A binder to this site on cofilin, an actin-binding protein, here from Sclerotiniaceae, has to cover exposed nonpolar side chains while accommodating the hydroxyls, charges and backbone groups among them. The site spans helices and a neighbouring strand and loop.

The target sequence was: MKLQKKIKWIVYKINDEGTKVVVDTSSESADWEPFREVLVNAKALNKNKTQGKGPRYAVYDFNYDLANGEGQRTKLTFISWSPDDASTFPKMMYASTKESFKRALSGLSGDELQANDEADLEENEMLKTVSKGTAALK

The starting binder, a nanobody, was: EVQLVESGGGLVQAGGSLRLSCAASGSTVKGLSSGWYRQAPGKQRVVVASILGDGSTAYSNSVKGRFTISRDNAKNTVYLQMNSLKPEDTAVYYCWLFSEDLTFYWGQGTQVTVSS

Backbone model:
Amino acid sequence: MKLQKKIKWIVYKINDEGTKVVVDTSSESADWEPFREVLVNAKALNKNKTQGKGPRYAVYDFNYDLANGEGQRTKLTFISWSPDDASTFPKMMYASTKESFKRALSGLSGDELQANDEADLEENEMLKTVSKGTAALK
Amino acid sequence: EVQLVESGGGLVQAGGSLRLSCAASGSTVKGLSSGWYRQAPGKQRVVVASILGDGSTAYSNSVKGRFTISRDNAKNTVYLQMNSLKPEDTAVYYCWLFSEDLTFYWGQGTQVTVSS
């Protein structure tokens, strides 16, 4: 058995055929901006082959220092990206399948983050929510 | 193999009712998300209704108050009760199921035709 590197985040999508939830993008790096860019630039097919903004699911492994200086915590967190200006069909399909998809994942901390616009993708705001206010902010 | 078989479509006059059934085999419907969409000739797919694993439901605005989705776990079947039907409800209705293996399964469709 070969050792594998630890994935820090995974973004999932419903494939264009509408048949399966698949990996869109993943990374071994915890850099926030590459992760944010994948979500902000996510697309789904509109009618007649045009693309518009698309929803995504993501799992992000948050590692943070406690603000009180007494150690680090880690939380594997589910993120639902449903941009307000995405089309209704993809938004309803992702919303309808979210809980079933989450059950197929293992190791989630139980916390869920909902993001609907770029302001919701601010790293410090997500850290505040995930840590319940205990994280040292970046 | 997971299969979904729709039934209950047909021709009905405006104001009438139909009940669609989606019988599943090869997978349970209990605890899984499922739903209905429809497609009229030359038109896009439209989500009609969904039912989540916990039993909560959602509807498109065009059918709210007229259609009811439900699930019978013992019969492994998802239903769509359609009341107060309008000519614009004419379409092929497809059921779908999102399984534990992250796969969407789609039925073959059942035709609903609402005459004025």
């Amino acid at each position: 058995m070969k050792l594998q590197k630890k994935i820090k985040w995974i973004v999932y999508k419903i494939n264009d055929e509408g048949t399966k939830v698949v990996v869109d993008t993943s990374s071994e790096s915890a850099d926030w901006e590459p992760f944010r860019e994948v979500l902000v630039n996510a697309k789904a097919l509109n009618k007649n082959k045009t693309q518009g903004k698309g929803p995504r699911y993501a799992v992000y492994d948050f590692n943070y220092d406690l603000a009180n200086g007494e150690g680090q915590r880690t939380k594997l967190t589910f993120i639902s990206w449903s941009p307000d200006d995405a089309s209704t069909f993809p938004k309803m399909m992702y919303a309808s399948t979210k809980e079933s998809f989450k059950r197929a994942l293992s190791g989630l901390s139980g916390d869920e983050l909902q993001a609907n616009d770029e302001a919701d993708l601010e790293e410090n705001e997500m850290l505040k929510t995930v840590s319940k206010g205990t994280a040292a902010l970046k | 193999e997971v299969q979904l078989v729709e039934s209950g479509g047909g021709l009905v006059q405006a104001g009438g009712s139909l009940r669609l059934s989606c019988a599943a085999s090869g997978s349970t419907v209990k605890g899984l998300s499922s739903g209905w969409y429809r497609q009229a000739p030359g038109k896009q797919r439209v989500v009609v209704a969904s039912i989540l694993g916990d039993g909560s439901t959602a509807y498109s605005n065009s059918v709210k108050g007229r259609f009811t989705i439900s699930r019978d776990n013992a019969k492994n079947t998802v239903y769509l009760q359609m009341n107060s039907l309008k000519p614009e409800d004419t379409a092929v209705y497809y059921c779908w199921l999102f399984s534990e293996d992250l796969t969407f399964y789609w039925g073959q469709g059942t035709q609903v035709t609402v005459s004025s």

Residues are numbered sequentially along each chain, not by an antibody convention. All structures and changes in binding were computed, not measured. Each candidate was compared with its parent, the best design up to that point.

The first candidate carried T103→P in CDR3, where threonine hydrogen-bonded to target K20. The model expected binding to fall sharply and found no reliable pose. Proline lacks a hydroxyl and restricts the backbone, which may have disturbed the pairing of the flanking binder residues with the target's main chain. The parent was kept.

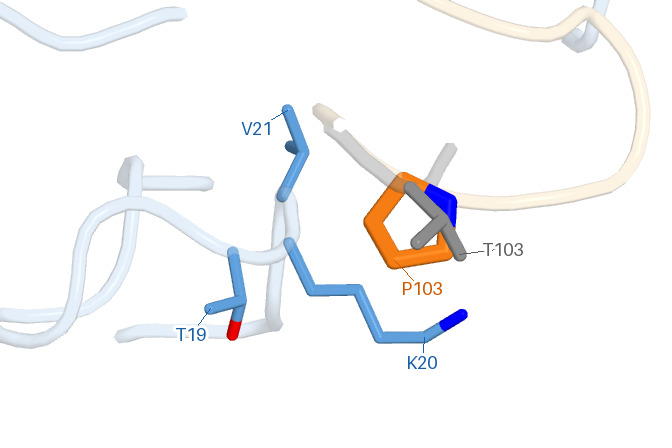
T103→P laid onto the parent's pose near target T19, K20 and V21, with the old side chain gray, the new one orange and target residues blue. Throughout, dashed lines are the polar contacts of just the one model drawn; the discussion ignores those that don't recur across predictions.

G53→P replaced a CDR2 glycine that had no consistent target contact. Predicted binding improved, and this candidate became the parent. Proline packed against target R103, probably adding contact surface while stiffening the loop.

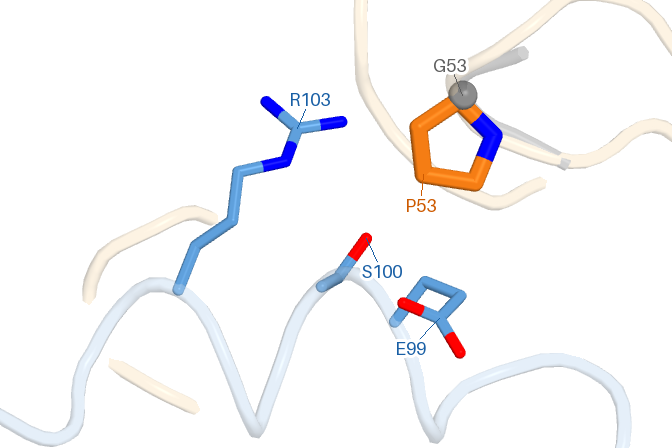
G53→P beside target E99, S100 and R103.

W96→A altered the CDR3 tryptophan lying against target M93, S96 and T97. With this substitution, computed binding went down steeply. No dependable pose emerged, presumably because a methyl group could not cover the stretch of helix that the indole ring had buried.

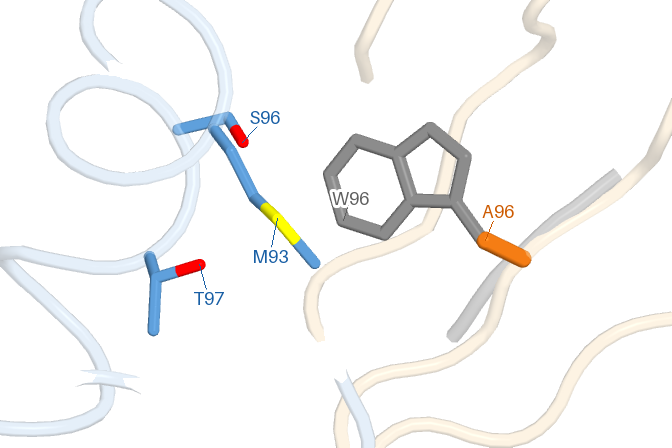
W96→A with target M93, S96 and T97.

T103→N changed a threonine that, in the current parent, only grazed target T19 and K20. The prediction marked it as probably a worse binder. Asparagine grazed the same residues, and binder F104 gained contact with target K20. The contacts did not explain the loss, though threonine's branched side chain may better support an extended backbone.

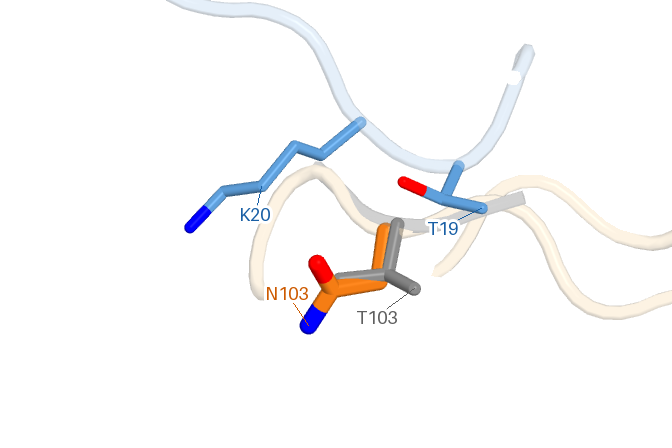
T103→N next to target T19 and K20.

F104→I replaced a CDR3 ring that nestled among target I14, G18, T19, M93 and T97, at a position whose backbone hydrogen-bonded to that of T19. The model expected a large fall in binding. The candidate could not be placed reliably, suggesting that a nonpolar side chain was insufficient without the ring's size and flat shape.

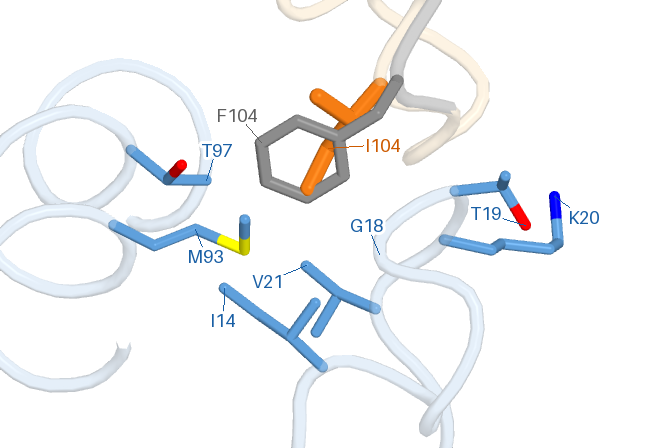
F104→I among target I14, G18, T19, M93 and T97.

The next candidate combined S33→L in CDR1 with P53→Q. The serine hydrogen-bonded to target S100 and the backbone of target S96, while the proline rested on target R103. Predicted binding deteriorated greatly, and no pose was convincing. Losing the hydroxyl or the proline ring could have been responsible, but the effects could not be separated.

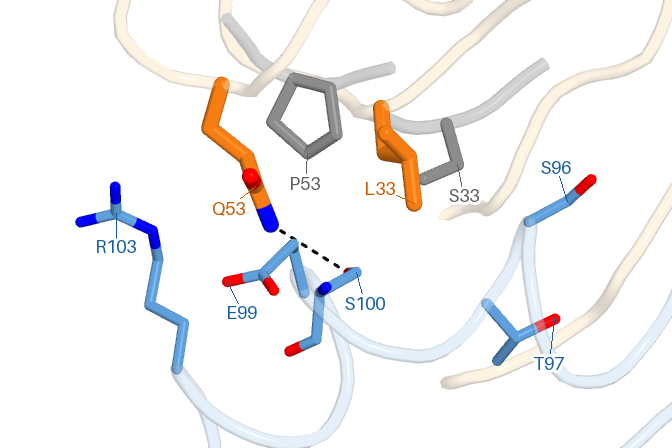
S33→L and P53→Q near target S96, E99, S100 and R103.

P53→R exchanged the same proline, against target R103, for arginine. Computed binding went down. Arginine reached target E99, S100 and R103, but brought its positive charge close to that of R103. Repulsion and a looser loop probably outweighed the wider contact.

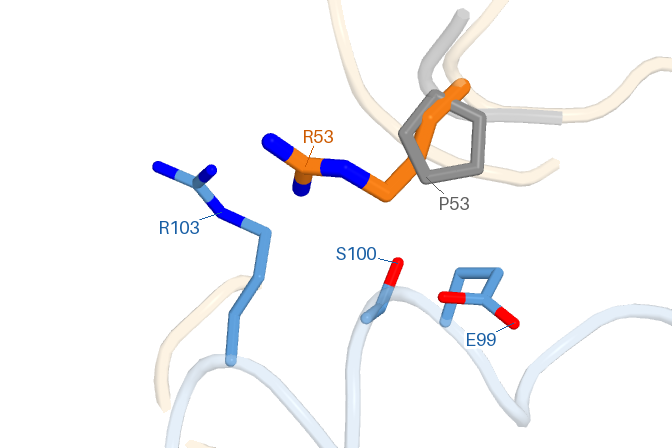
P53→R facing target E99, S100 and R103.

G31→A added a methyl group in CDR1, where the glycine backbone hydrogen-bonded to target R103. This was predicted to be a poorer binder. Alanine made no lasting contact. Binder L32, L52 and F104 gained packing, but binder S33 and S50 lost hydrogen bonds to target S96, and binder W96 left target T97. Glycine may have allowed a loop shape that seated the interface better.

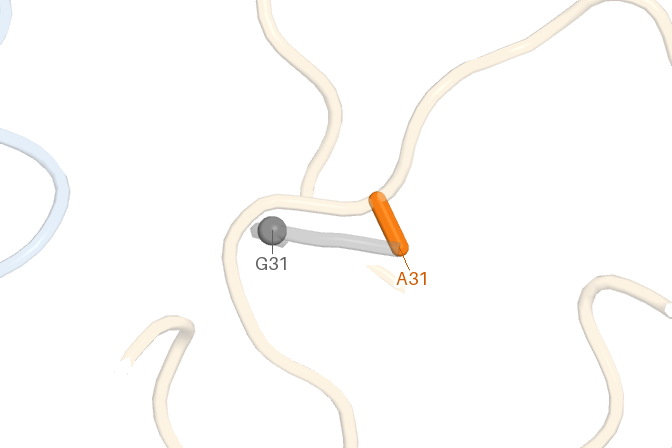
G31→A with the parent laid onto the new pose and no target residue close enough to draw.

F98→H changed the CDR3 phenylalanine packed against target V21, T97, S100 and F101. The model expected binding to fall markedly. The nanobody adopted a different pose, with histidine touching target A104 and hydrogen-bonding to its backbone. A smaller, polar ring seemed ill-suited to the largely nonpolar original site.

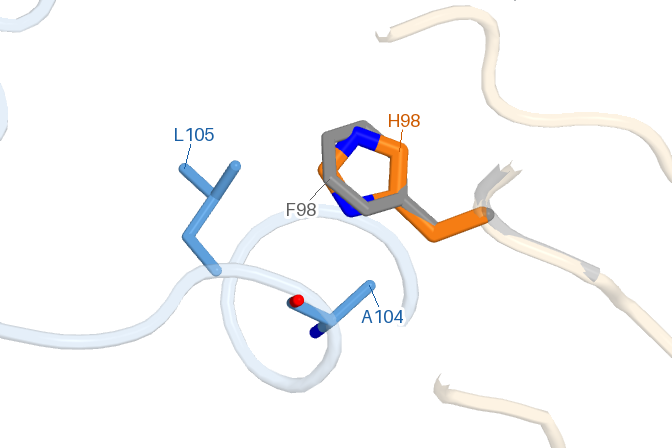
F98→H near target A104 and L105, with the parent laid onto the new pose.

L52→N and D54→S were made together in CDR2. The leucine lay against target S96, and the aspartate had no persistent contact. Predicted binding improved, and both substitutions were carried forward. Asparagine packed against target E99, serine made no regular contact, and binder S50 lost its hydrogen bond to target S96. A polar neighbour for E99 or the removal of a nearby negative charge may have helped, but neither substitution could be credited alone.

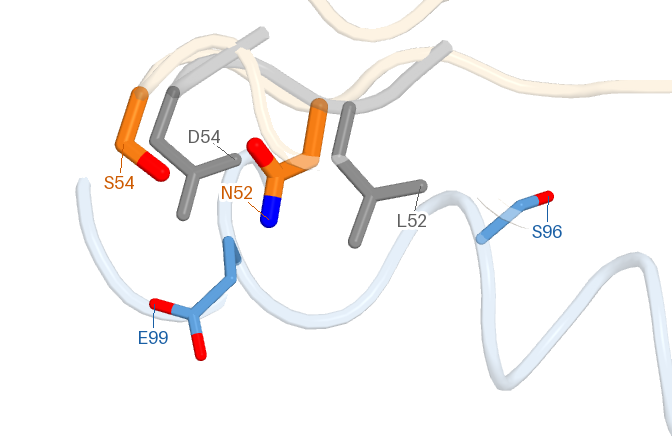
L52→N and D54→S beside target S96 and E99.

F98→D put a carboxylate in place of the ring contacting target V21, T97, S100 and F101. Computed binding went far down, with no trustworthy pose. As with histidine, nonpolar surface was lost, and burying a charge would probably have added to the cost.

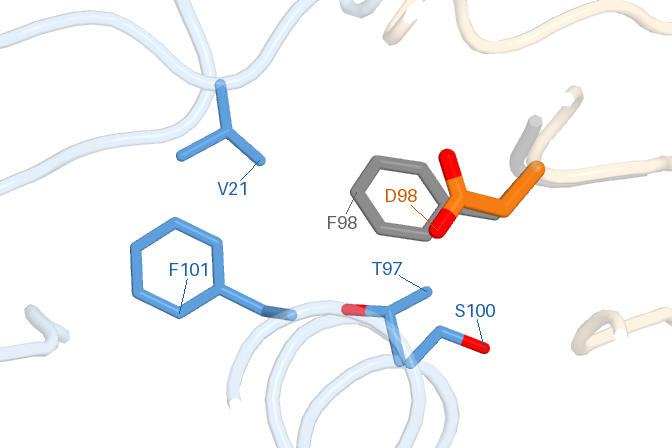
F98→D laid onto the parent's pose among target V21, T97, S100 and F101.

S50→G removed a CDR2 side chain that now only brushed target S96. The prediction marked it as probably a much worse binder. Glycine brushed the same residue, so the contacts offered no explanation. Added flexibility may have unsettled the start of the loop.

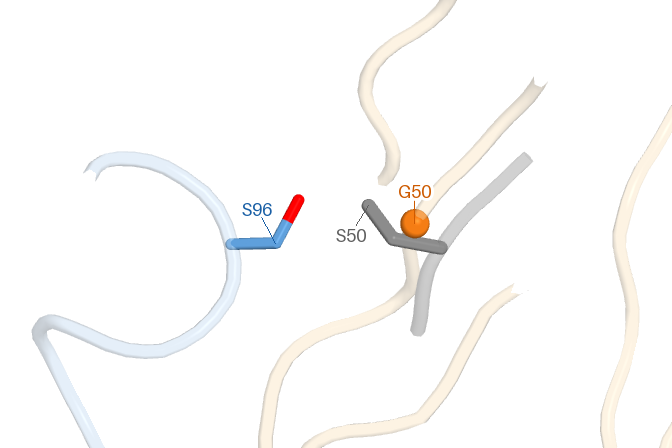
S50→G opposite target S96.

F104→S placed a small polar residue where phenylalanine met target I14, G18, T19, M93 and T97. The model expected binding to drop steeply and gave no credible pose. Together with the isoleucine result, this suggested that the hollow needed a large ring to fill it.

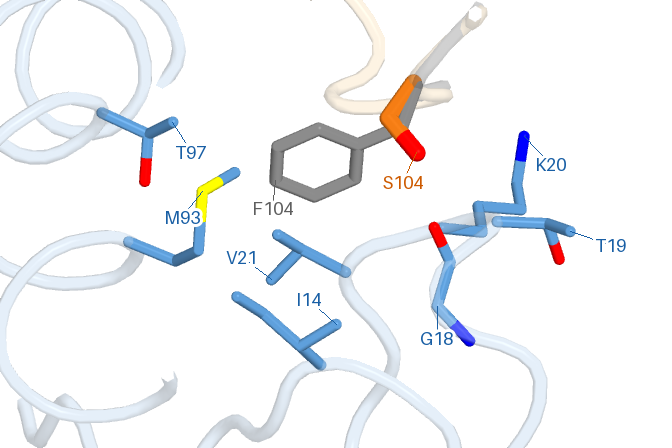
F104→S laid onto the parent's pose among target I14, G18, T19, M93 and T97.

T103→W enlarged the threonine lying lightly against target T19 and K20. Predicted binding deteriorated severely. Tryptophan packed on both residues, but binder W106 lost contact with target M93. Its bulk may have shifted a segment that threonine held in place better than any replacement tried.

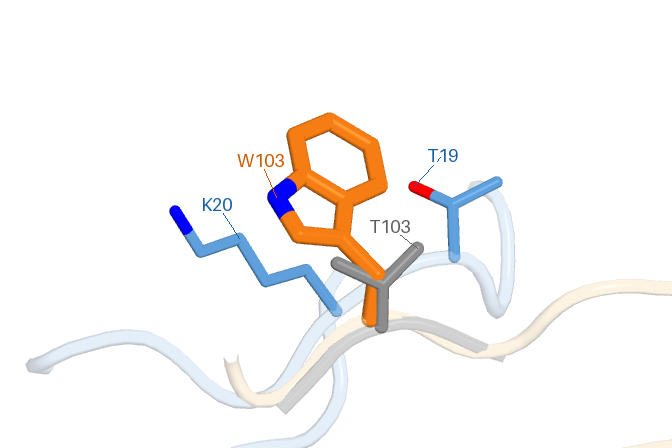
T103→W against target T19 and K20.

E100→L replaced a CDR3 glutamate in marginal contact with target R103. Computed binding went down. Leucine only skimmed target A104, so the substitution probably gave up a favourable attraction between opposite charges for little nonpolar burial.

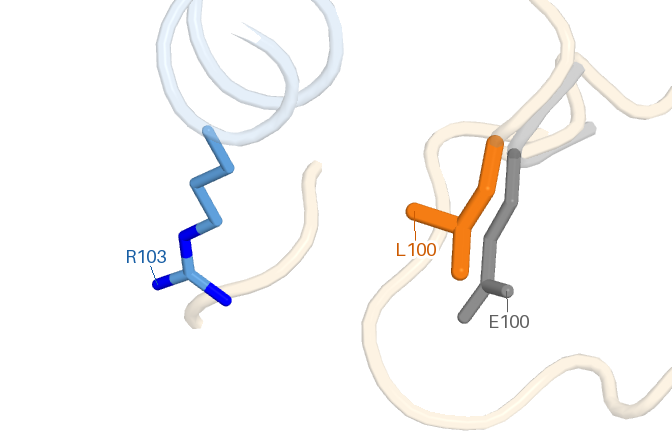
E100→L near target R103.

S99→T added a methyl group to a CDR3 serine without stable target contacts. The candidate was predicted to be a better binder and became the parent. Threonine made no stable contact either, leaving the gain unexplained, although its branching may have steadied the loop beside binder F98.

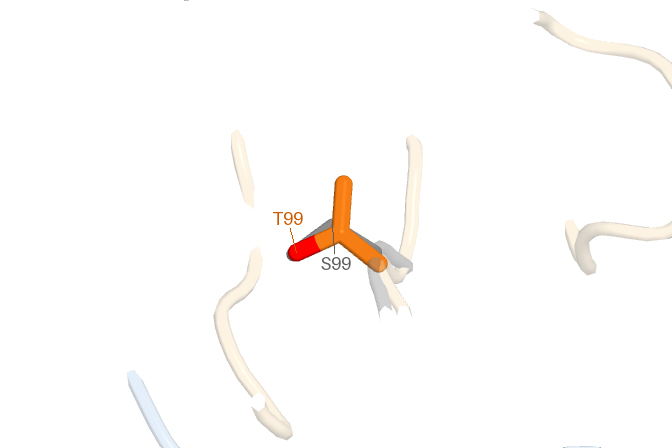
S99→T, with no target residue close enough to draw.

A58→I enlarged a CDR2 alanine that did not consistently reach the target. The model expected binding to rise, and the substitution was retained. Isoleucine packed against target A95, while binder G42 and Q44 lost their contacts with target K47. The new nonpolar contact was apparently worth more than those at the periphery.

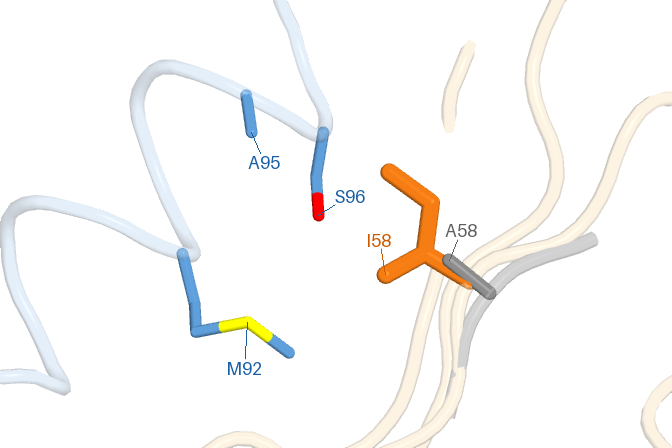
A58→I near target M92, A95 and S96.

N52→S shortened an asparagine that by now both packed against and hydrogen-bonded to target E99. Predicted binding held about steady, so the parent stayed. Serine preserved both interactions, and the backbone of binder S54 gained a hydrogen bond to target E99. Either small polar side chain seemed adequate here.

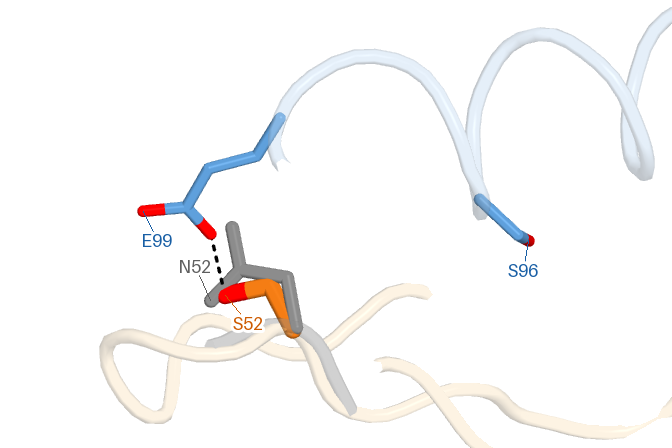
N52→S beside target S96 and E99.

The best design overall carried L52→N, G53→P, D54→S, A58→I and S99→T. It was predicted to bind far better than the starting nanobody, and its interface was modelled with confidence.

Its sequence was: EVQLVESGGGLVQAGGSLRLSCAASGSTVKGLSSGWYRQAPGKQRVVVASINPSGSTIYSNSVKGRFTISRDNAKNTVYLQMNSLKPEDTAVYYCWLFTEDLTFYWGQGTQVTVSS

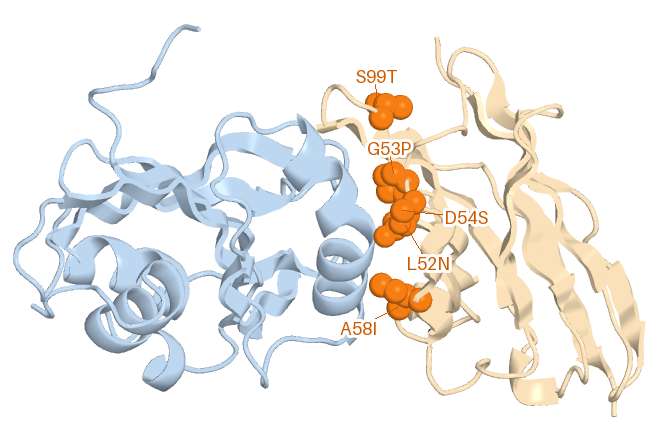
The final complex, with the target pale blue, the binder pale orange and the side chains that differ from the start as orange spheres.

The predictions favoured an aromatic core in CDR3: binder W96 across target M93, S96 and T97, binder F98 against target V21 and F101, and binder F104 between target I14 and M93. Binder L102 and F104 paired their backbones with target V21 and T19, with threonine preferred between them. Framework Y37, R45 and V47 covered target F89, though their contribution was not tested.

Around this core, the predictions favoured small polar groups and compact packing. In the final model, binder S33 and S50 hydrogen-bonded to the helix around target S96, and binder N52 and S54 to target E99, with serine serving about as well at binder position 52. Binder P53 and E100 suited the surroundings of target R103, binder I58 reached target A95, and binder G31 and T99 were preferred, perhaps for loop shape.

The predictions argued against shrinking the core aromatics or making them polar, placing a positive charge beside target R103, stripping binder S50 of its side chain, and replacing binder T103. Added contacts alone did not assure better predicted binding.